The target is a bacterial CoA-binding domain-containing protein.

Target sequence: MKVEGTPFSEDIEWILANCKRIAVFGASPKTDRPSYRIMQFLLEKAYEVIPIRPGVKEILGQRCYPNIQEVPGAIDLALIFRRSEEVPPLVEEAIEKGARAIWMQEGIASSEAFQRAKKGGLKAVMDRCIYKQLKARDG

Starting binder sequence: NLRKKARKLFIKMLDAFEKAQKGKLSVEEFRREMEKLIEEIKKIGNPRIYKEYQRLFNIMMADLIKYRRRKAEQ

All structures and changes in binding described here were predicted by computation, and none was confirmed by measurement.

Under the first replacement, Y53R, the interface was predicted to become much weaker. Tyr53, in the binder's third helix, had rested against Thr6 and Pro7 in the target's N-terminal loop. With arginine there, the complex could not be modelled reliably. Aromatic rings stack well against proline, and a flexible, charged chain was probably a poor substitute. The starting sequence remained the working design.

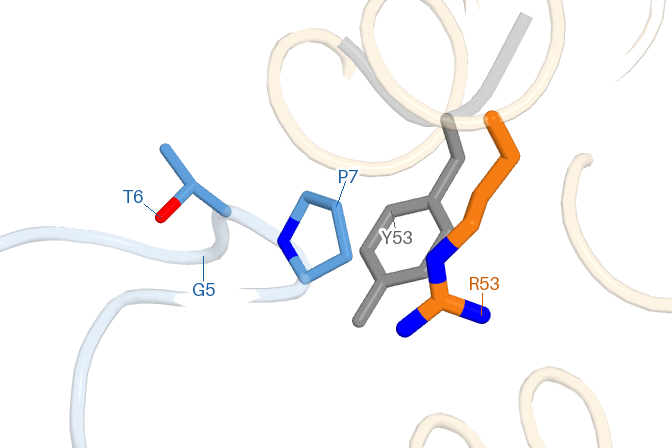
Y53R is shown near target Gly5, Thr6 and Pro7, with the old side chain gray, the new one orange and the target's residues blue. Dashes in these pictures mark polar contacts in a single prediction; the text counts only contacts that most of the models share.

In the Q21M variant, predicted recognition of the target was improved over the working design. Gln21, in the binder's first helix, had only grazed the target's helical residues Glu112 and Gln115, whereas methionine packed against both. Even polar side chains have carbon stems, and these may have suited a nonpolar neighbour. Binder Arg3 and Arg48 also gained contacts with target Glu4 and Met1, respectively. Q21M was carried forward.

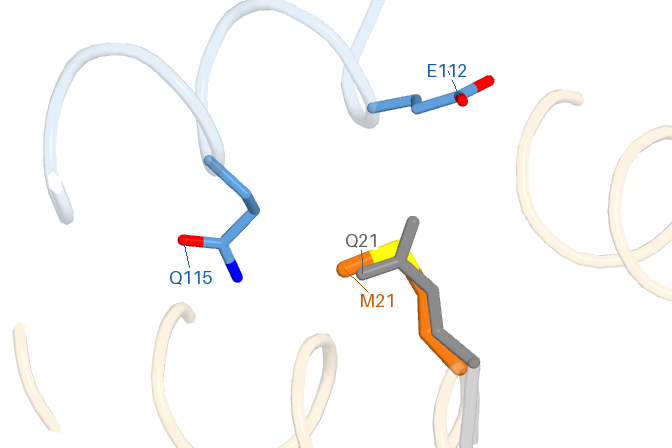
Q21M is shown with target Glu112 and Gln115.

The next change was I59F, and its computed effect was a much looser hold on the target. At this third-helix position, isoleucine and phenylalanine both touched target Ala109 and Asp127, while binder Tyr67 lost its contact with target Glu112. The ring added bulk without finding new partners, although the contacts did not fully explain so large a decline. Ile59 was retained.

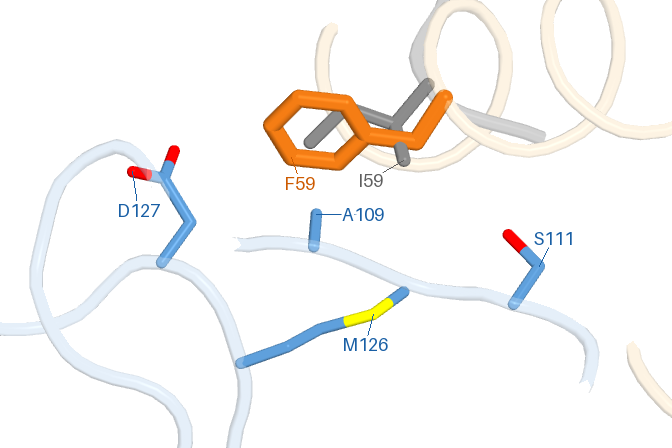
I59F is shown with target Ala109, Ser111, Met126 and Asp127.

Under R7K, G23D and Y53F together, the modelled interface became far weaker. Lys7, in the binder's first helix, kept the salt bridge to target Glu10, and loop position 23 had no lasting contact before or after. Phe53 lacked tyrosine's hydroxyl but still lay against target Thr6 and Pro7. Elsewhere, gains were accompanied by losses, including the salt bridge from binder Arg3 to target Glu4. No single replacement could be blamed, and all three were discarded.

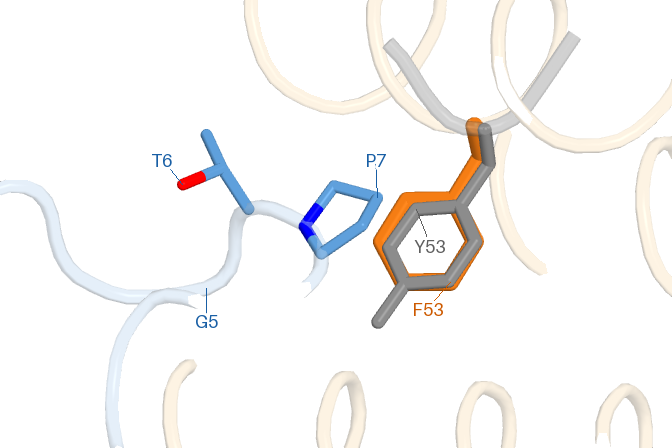
Y53F is shown with target Gly5, Thr6 and Pro7.

In the I49L variant, predicted recognition was about equal to that of the working design. Ile49, in the third helix, had packed against target Gly5. Leucine reached Thr6 as well, and binder Tyr53 gained a hydrogen bond to the Gly5 backbone. These additions brought no clear advantage, so isoleucine stayed.

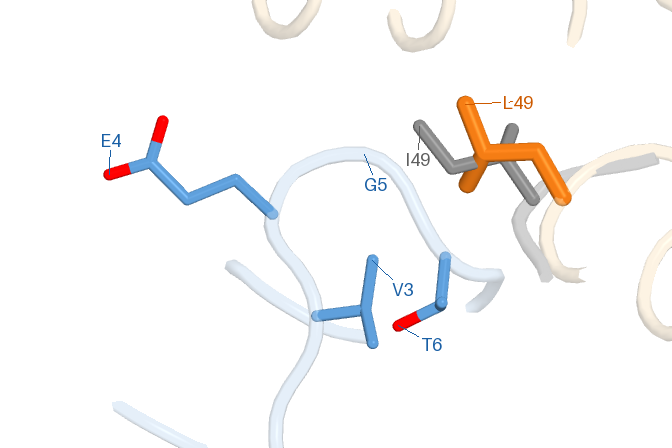
I49L is shown with target Val3, Glu4, Gly5 and Thr6.

The following step reversed a charge with R55E, and the binder's predicted hold became tighter. This third-helix position faced two oppositely charged neighbours in a target loop, Asp127 and Arg128. Arginine had formed a salt bridge with Asp127 while sitting close to the like charge of Arg128. Glutamate swapped those relationships and also packed against target Phe8.

Contacts shifted along the first helix too. Binder Phe10 exchanged target Phe8 for Pro7 and Lys118, binder Leu14 gained target Gln115, and binder Arg3 and Arg7 each lost a salt bridge. Since one charge repulsion had replaced another, the benefit may have come from the extra packing or a better pairing geometry. R55E joined Q21M in the working design.

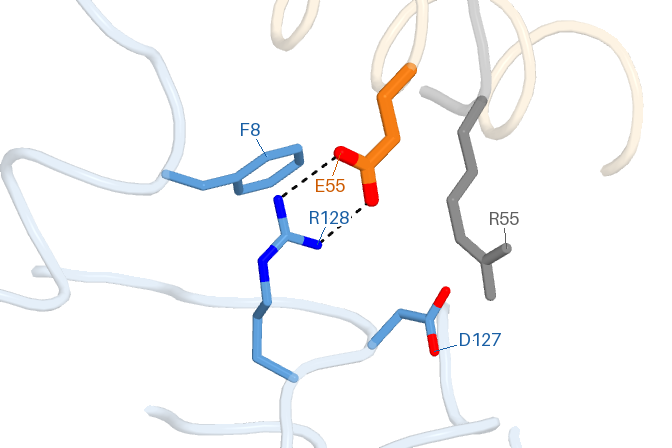
R55E is shown with target Phe8, Asp127 and Arg128.

Under R69K, the interface was predicted to become neither appreciably stronger nor weaker. Neither side chain at this third-helix position made steady contact with the target, and the positive charge was conserved, which probably explained the indifference. Arg69 was kept.

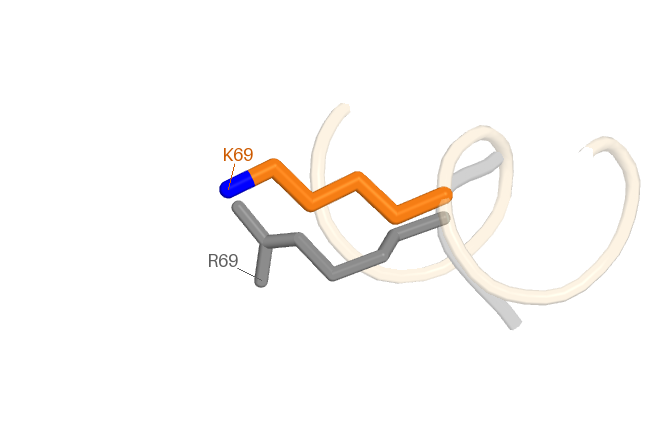
R69K is shown with no target residue close enough to be drawn.

In the variant combining A6S, F17Y and L56Y, computed recognition was much poorer than in the working design. On the first helix, Ala6 had packed against target Gly5, whereas serine merely brushed Thr6 and Pro7, and Tyr17 kept phenylalanine's contact with target Ser111. On the third helix, Tyr56 retained leucine's partners, target Phe8 and Phe114, and added Met126. However, binder Glu52 lost its hydrogen bond to the target's Phe8 backbone, and binder Arg3 and Ile49 lost contacts too. Added bulk or polarity might have unsettled the fit, but the three effects could not be separated. None was adopted.

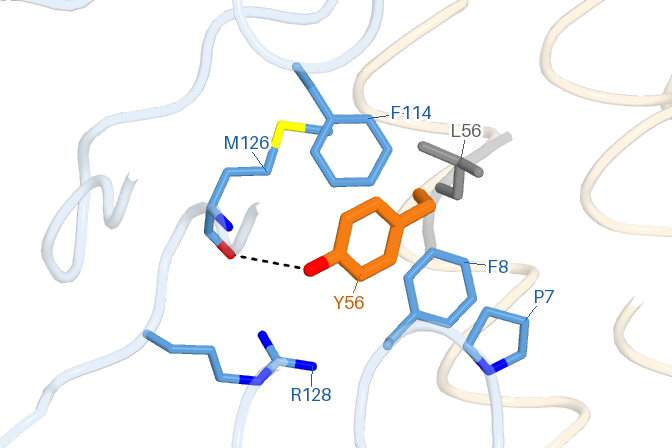
L56Y is shown with target Pro7, Phe8, Phe114, Met126 and Arg128.

The change E52H had the predicted effect of greatly loosening the binder's hold. Glu52, in the third helix, had lain along target Thr6 through Ser9, hydrogen bonding to the backbone of Phe8 and Ser9 and to the Ser9 side chain. The histidine variant yielded no trustworthy bound arrangement. A carboxylate can accept several hydrogen bonds at once, a role that a mostly neutral ring probably could not fill. Glu52 stayed.

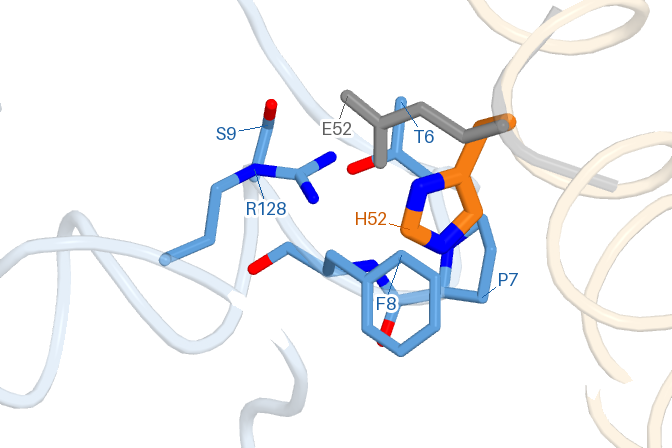
E52H is shown with target Thr6 through Ser9 and Arg128, the variant being laid onto the earlier design's pose.

Under F10M, E55D and K66Q, the computed interface became much weaker. Met10 kept phenylalanine's contacts with target Pro7 and Lys118 but lost Phe114. The shorter Asp55 preserved the salt bridge to target Arg128 and no longer sat near Asp127, but it gave up the packing on Phe8. Position 66, in the third helix, engaged the target in neither form. Losing two aromatic partners was a plausible cause, though neither loss was tested alone. The set was rejected.

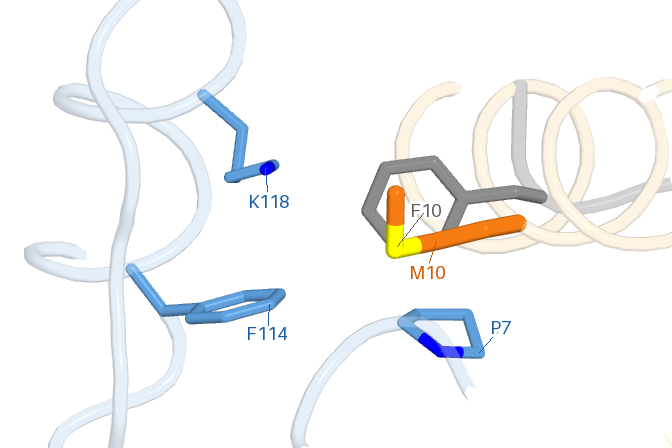
F10M is shown with target Pro7, Phe114 and Lys118.

In the variant carrying E18A, Y53I and K66L, predicted recognition was far poorer than in the working design. Alanine removed the salt bridge between Glu18, in the first helix, and target Lys119, leaving only a faint touch on Gln115. Ile53 still met target Pro7, and Leu66, like lysine, made no steady contact. Binder Ala6 and Leu56 also lost target Gly5 and Phe8, respectively. The missing salt bridge, the missing ring or both could have contributed, and the working design was unchanged.

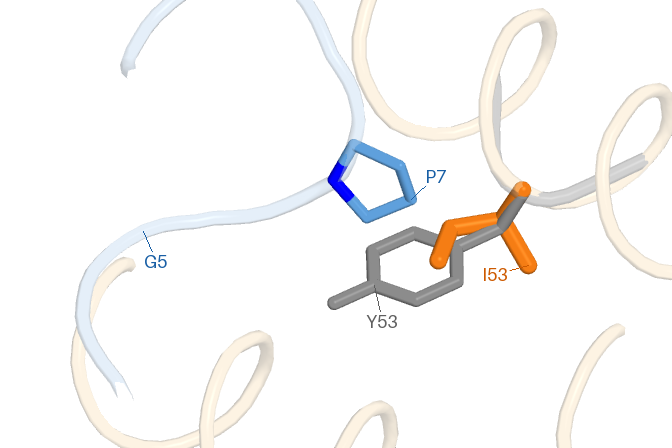
Y53I is shown with target Gly5 and Pro7.

With the change L14F, the expected hold on the target was much looser. Leu14, in the first helix, had fitted against Phe114 and Gln115 on the target's helix. With phenylalanine, no dependable model of the complex emerged, suggesting that the larger, rigid side chain did not fit between the helices. Leucine was retained.

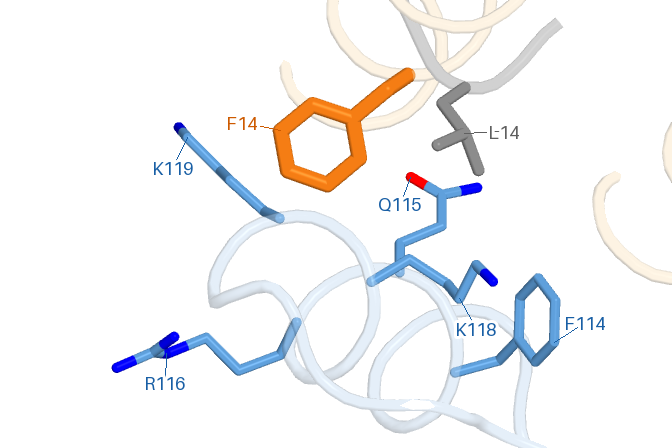
L14F is shown with target Phe114, Gln115, Arg116, Lys118 and Lys119.

Under F17Y alone, the interface was predicted to become far weaker. Both rings touched target Ser111, but binder Leu14 lost its contact with target Gln115. The added hydroxyl found no hydrogen-bonding partner on the target and may have disturbed the neighbouring packing. This replacement could therefore have contributed to the earlier decline with A6S and L56Y. Phe17 stayed.

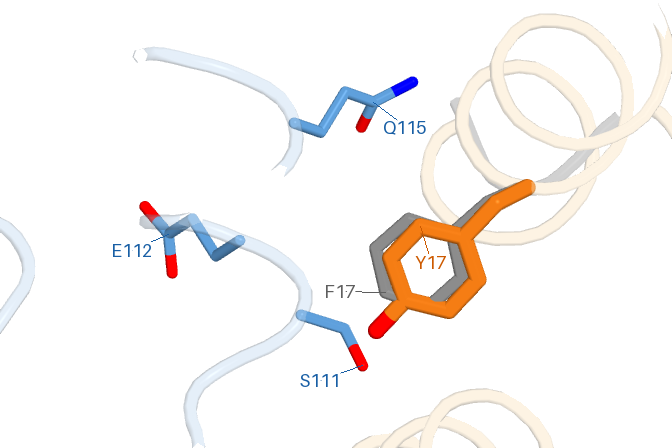
F17Y is shown with target Ser111, Glu112 and Gln115.

In the I49V variant, modelled recognition roughly matched that of the working design. Valine, though one carbon smaller, maintained the contacts that isoleucine now made with target Gly5 and Thr6. Together with the leucine result, this suggested a site tolerant of different aliphatic shapes. Ile49 was again kept.

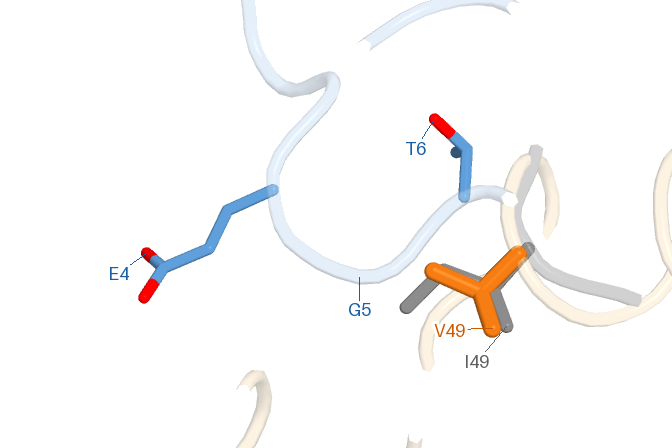
I49V is shown with target Glu4, Gly5 and Thr6.

The next step combined A6L, I59F and A62R, and the predicted hold became tighter. Leu6 packed against target Gly5 as alanine had, while binder Arg3 lost its contact with target Glu4. Phe59 kept isoleucine's current partners, target Ala109 and Met126, added Asp127, and hydrogen bonded through its backbone to Ser111. One turn along the third helix, Arg62 reached the target's Ala109 backbone with a hydrogen bond, where alanine had made no steady contact.

I59F had fared badly alone, but it now had two accompanying replacements and Glu55 nearby. Its effect may have depended on that setting, or the other replacements may have outweighed its cost. All three were carried forward, with the credit undivided.

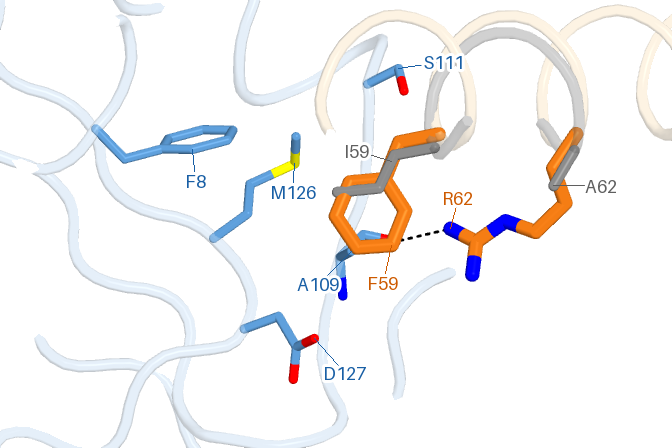
I59F and A62R are shown with target Phe8, Ala109, Ser111, Met126 and Asp127.

Under F17Y, now applied to this updated working design, the predicted interface became much weaker. Phe17 had contacted target Ser111 and Gln115, whereas tyrosine kept only Ser111. In two backgrounds, then, the extra hydroxyl had cost a contact with Gln115, suggesting little room for a polar tip on this ring. The replacement was discarded.

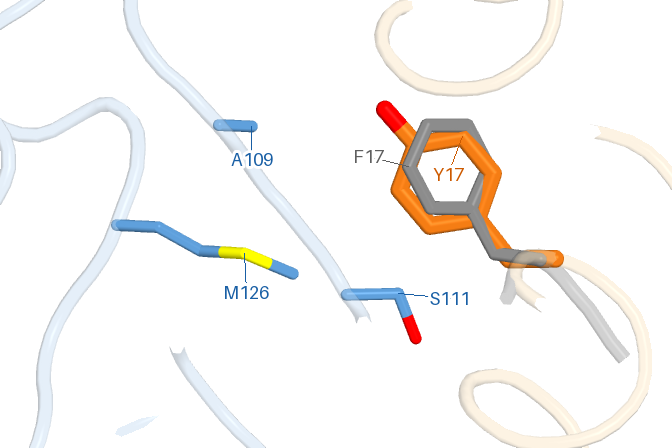
F17Y is shown with target Ala109, Ser111 and Met126, the old binder being laid onto the new pose.

The best design overall carried A6L, Q21M, R55E, I59F and A62R. It was predicted to bind far better than the starting sequence, and its interface was modelled with confidence.

Final binder sequence: NLRKKLRKLFIKMLDAFEKAMKGKLSVEEFRREMEKLIEEIKKIGNPRIYKEYQELFNFMMRDLIKYRRRKAEQ

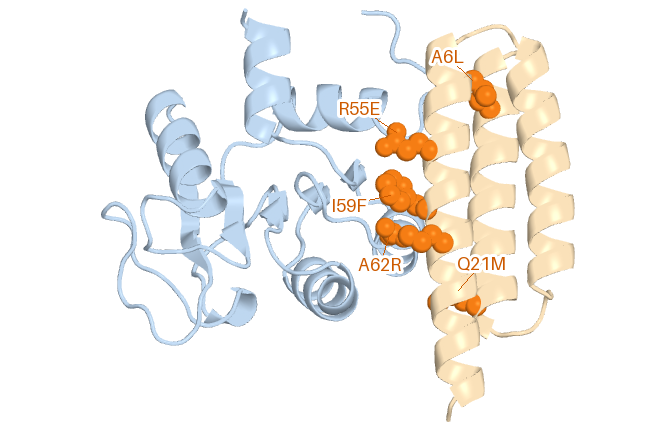
The whole final complex is shown with the target pale blue, the binder pale orange and the side chains that differ from the start as orange spheres.

For this target, the predictions favored nonpolar packing from the binder's first helix: Phe10 and Leu14 against target Phe114, and Phe17 against Ser111 and Gln115. Met21 helped when introduced, although it made no steady contact in the final model. On the third helix, they favored the hydrogen-bonding carboxylate of Glu52 at target Phe8 and Ser9, Tyr53 on Pro7, Leu56 against Phe8 and Phe114, and Glu55 reaching both Phe8 and Arg128. Binder Asp63, never varied, hydrogen bonded to target Ser111. Phe59 and Arg62 near target Ala109 were supported only as a set with Leu6.

Position 49 accepted each aliphatic residue tried, and position 69 accepted either basic one. The predictions argued against a bulky ring at 14, a hydroxyl on the ring at 17, histidine at 52, arginine at 53, and phenylalanine at 59 without the accompanying replacements.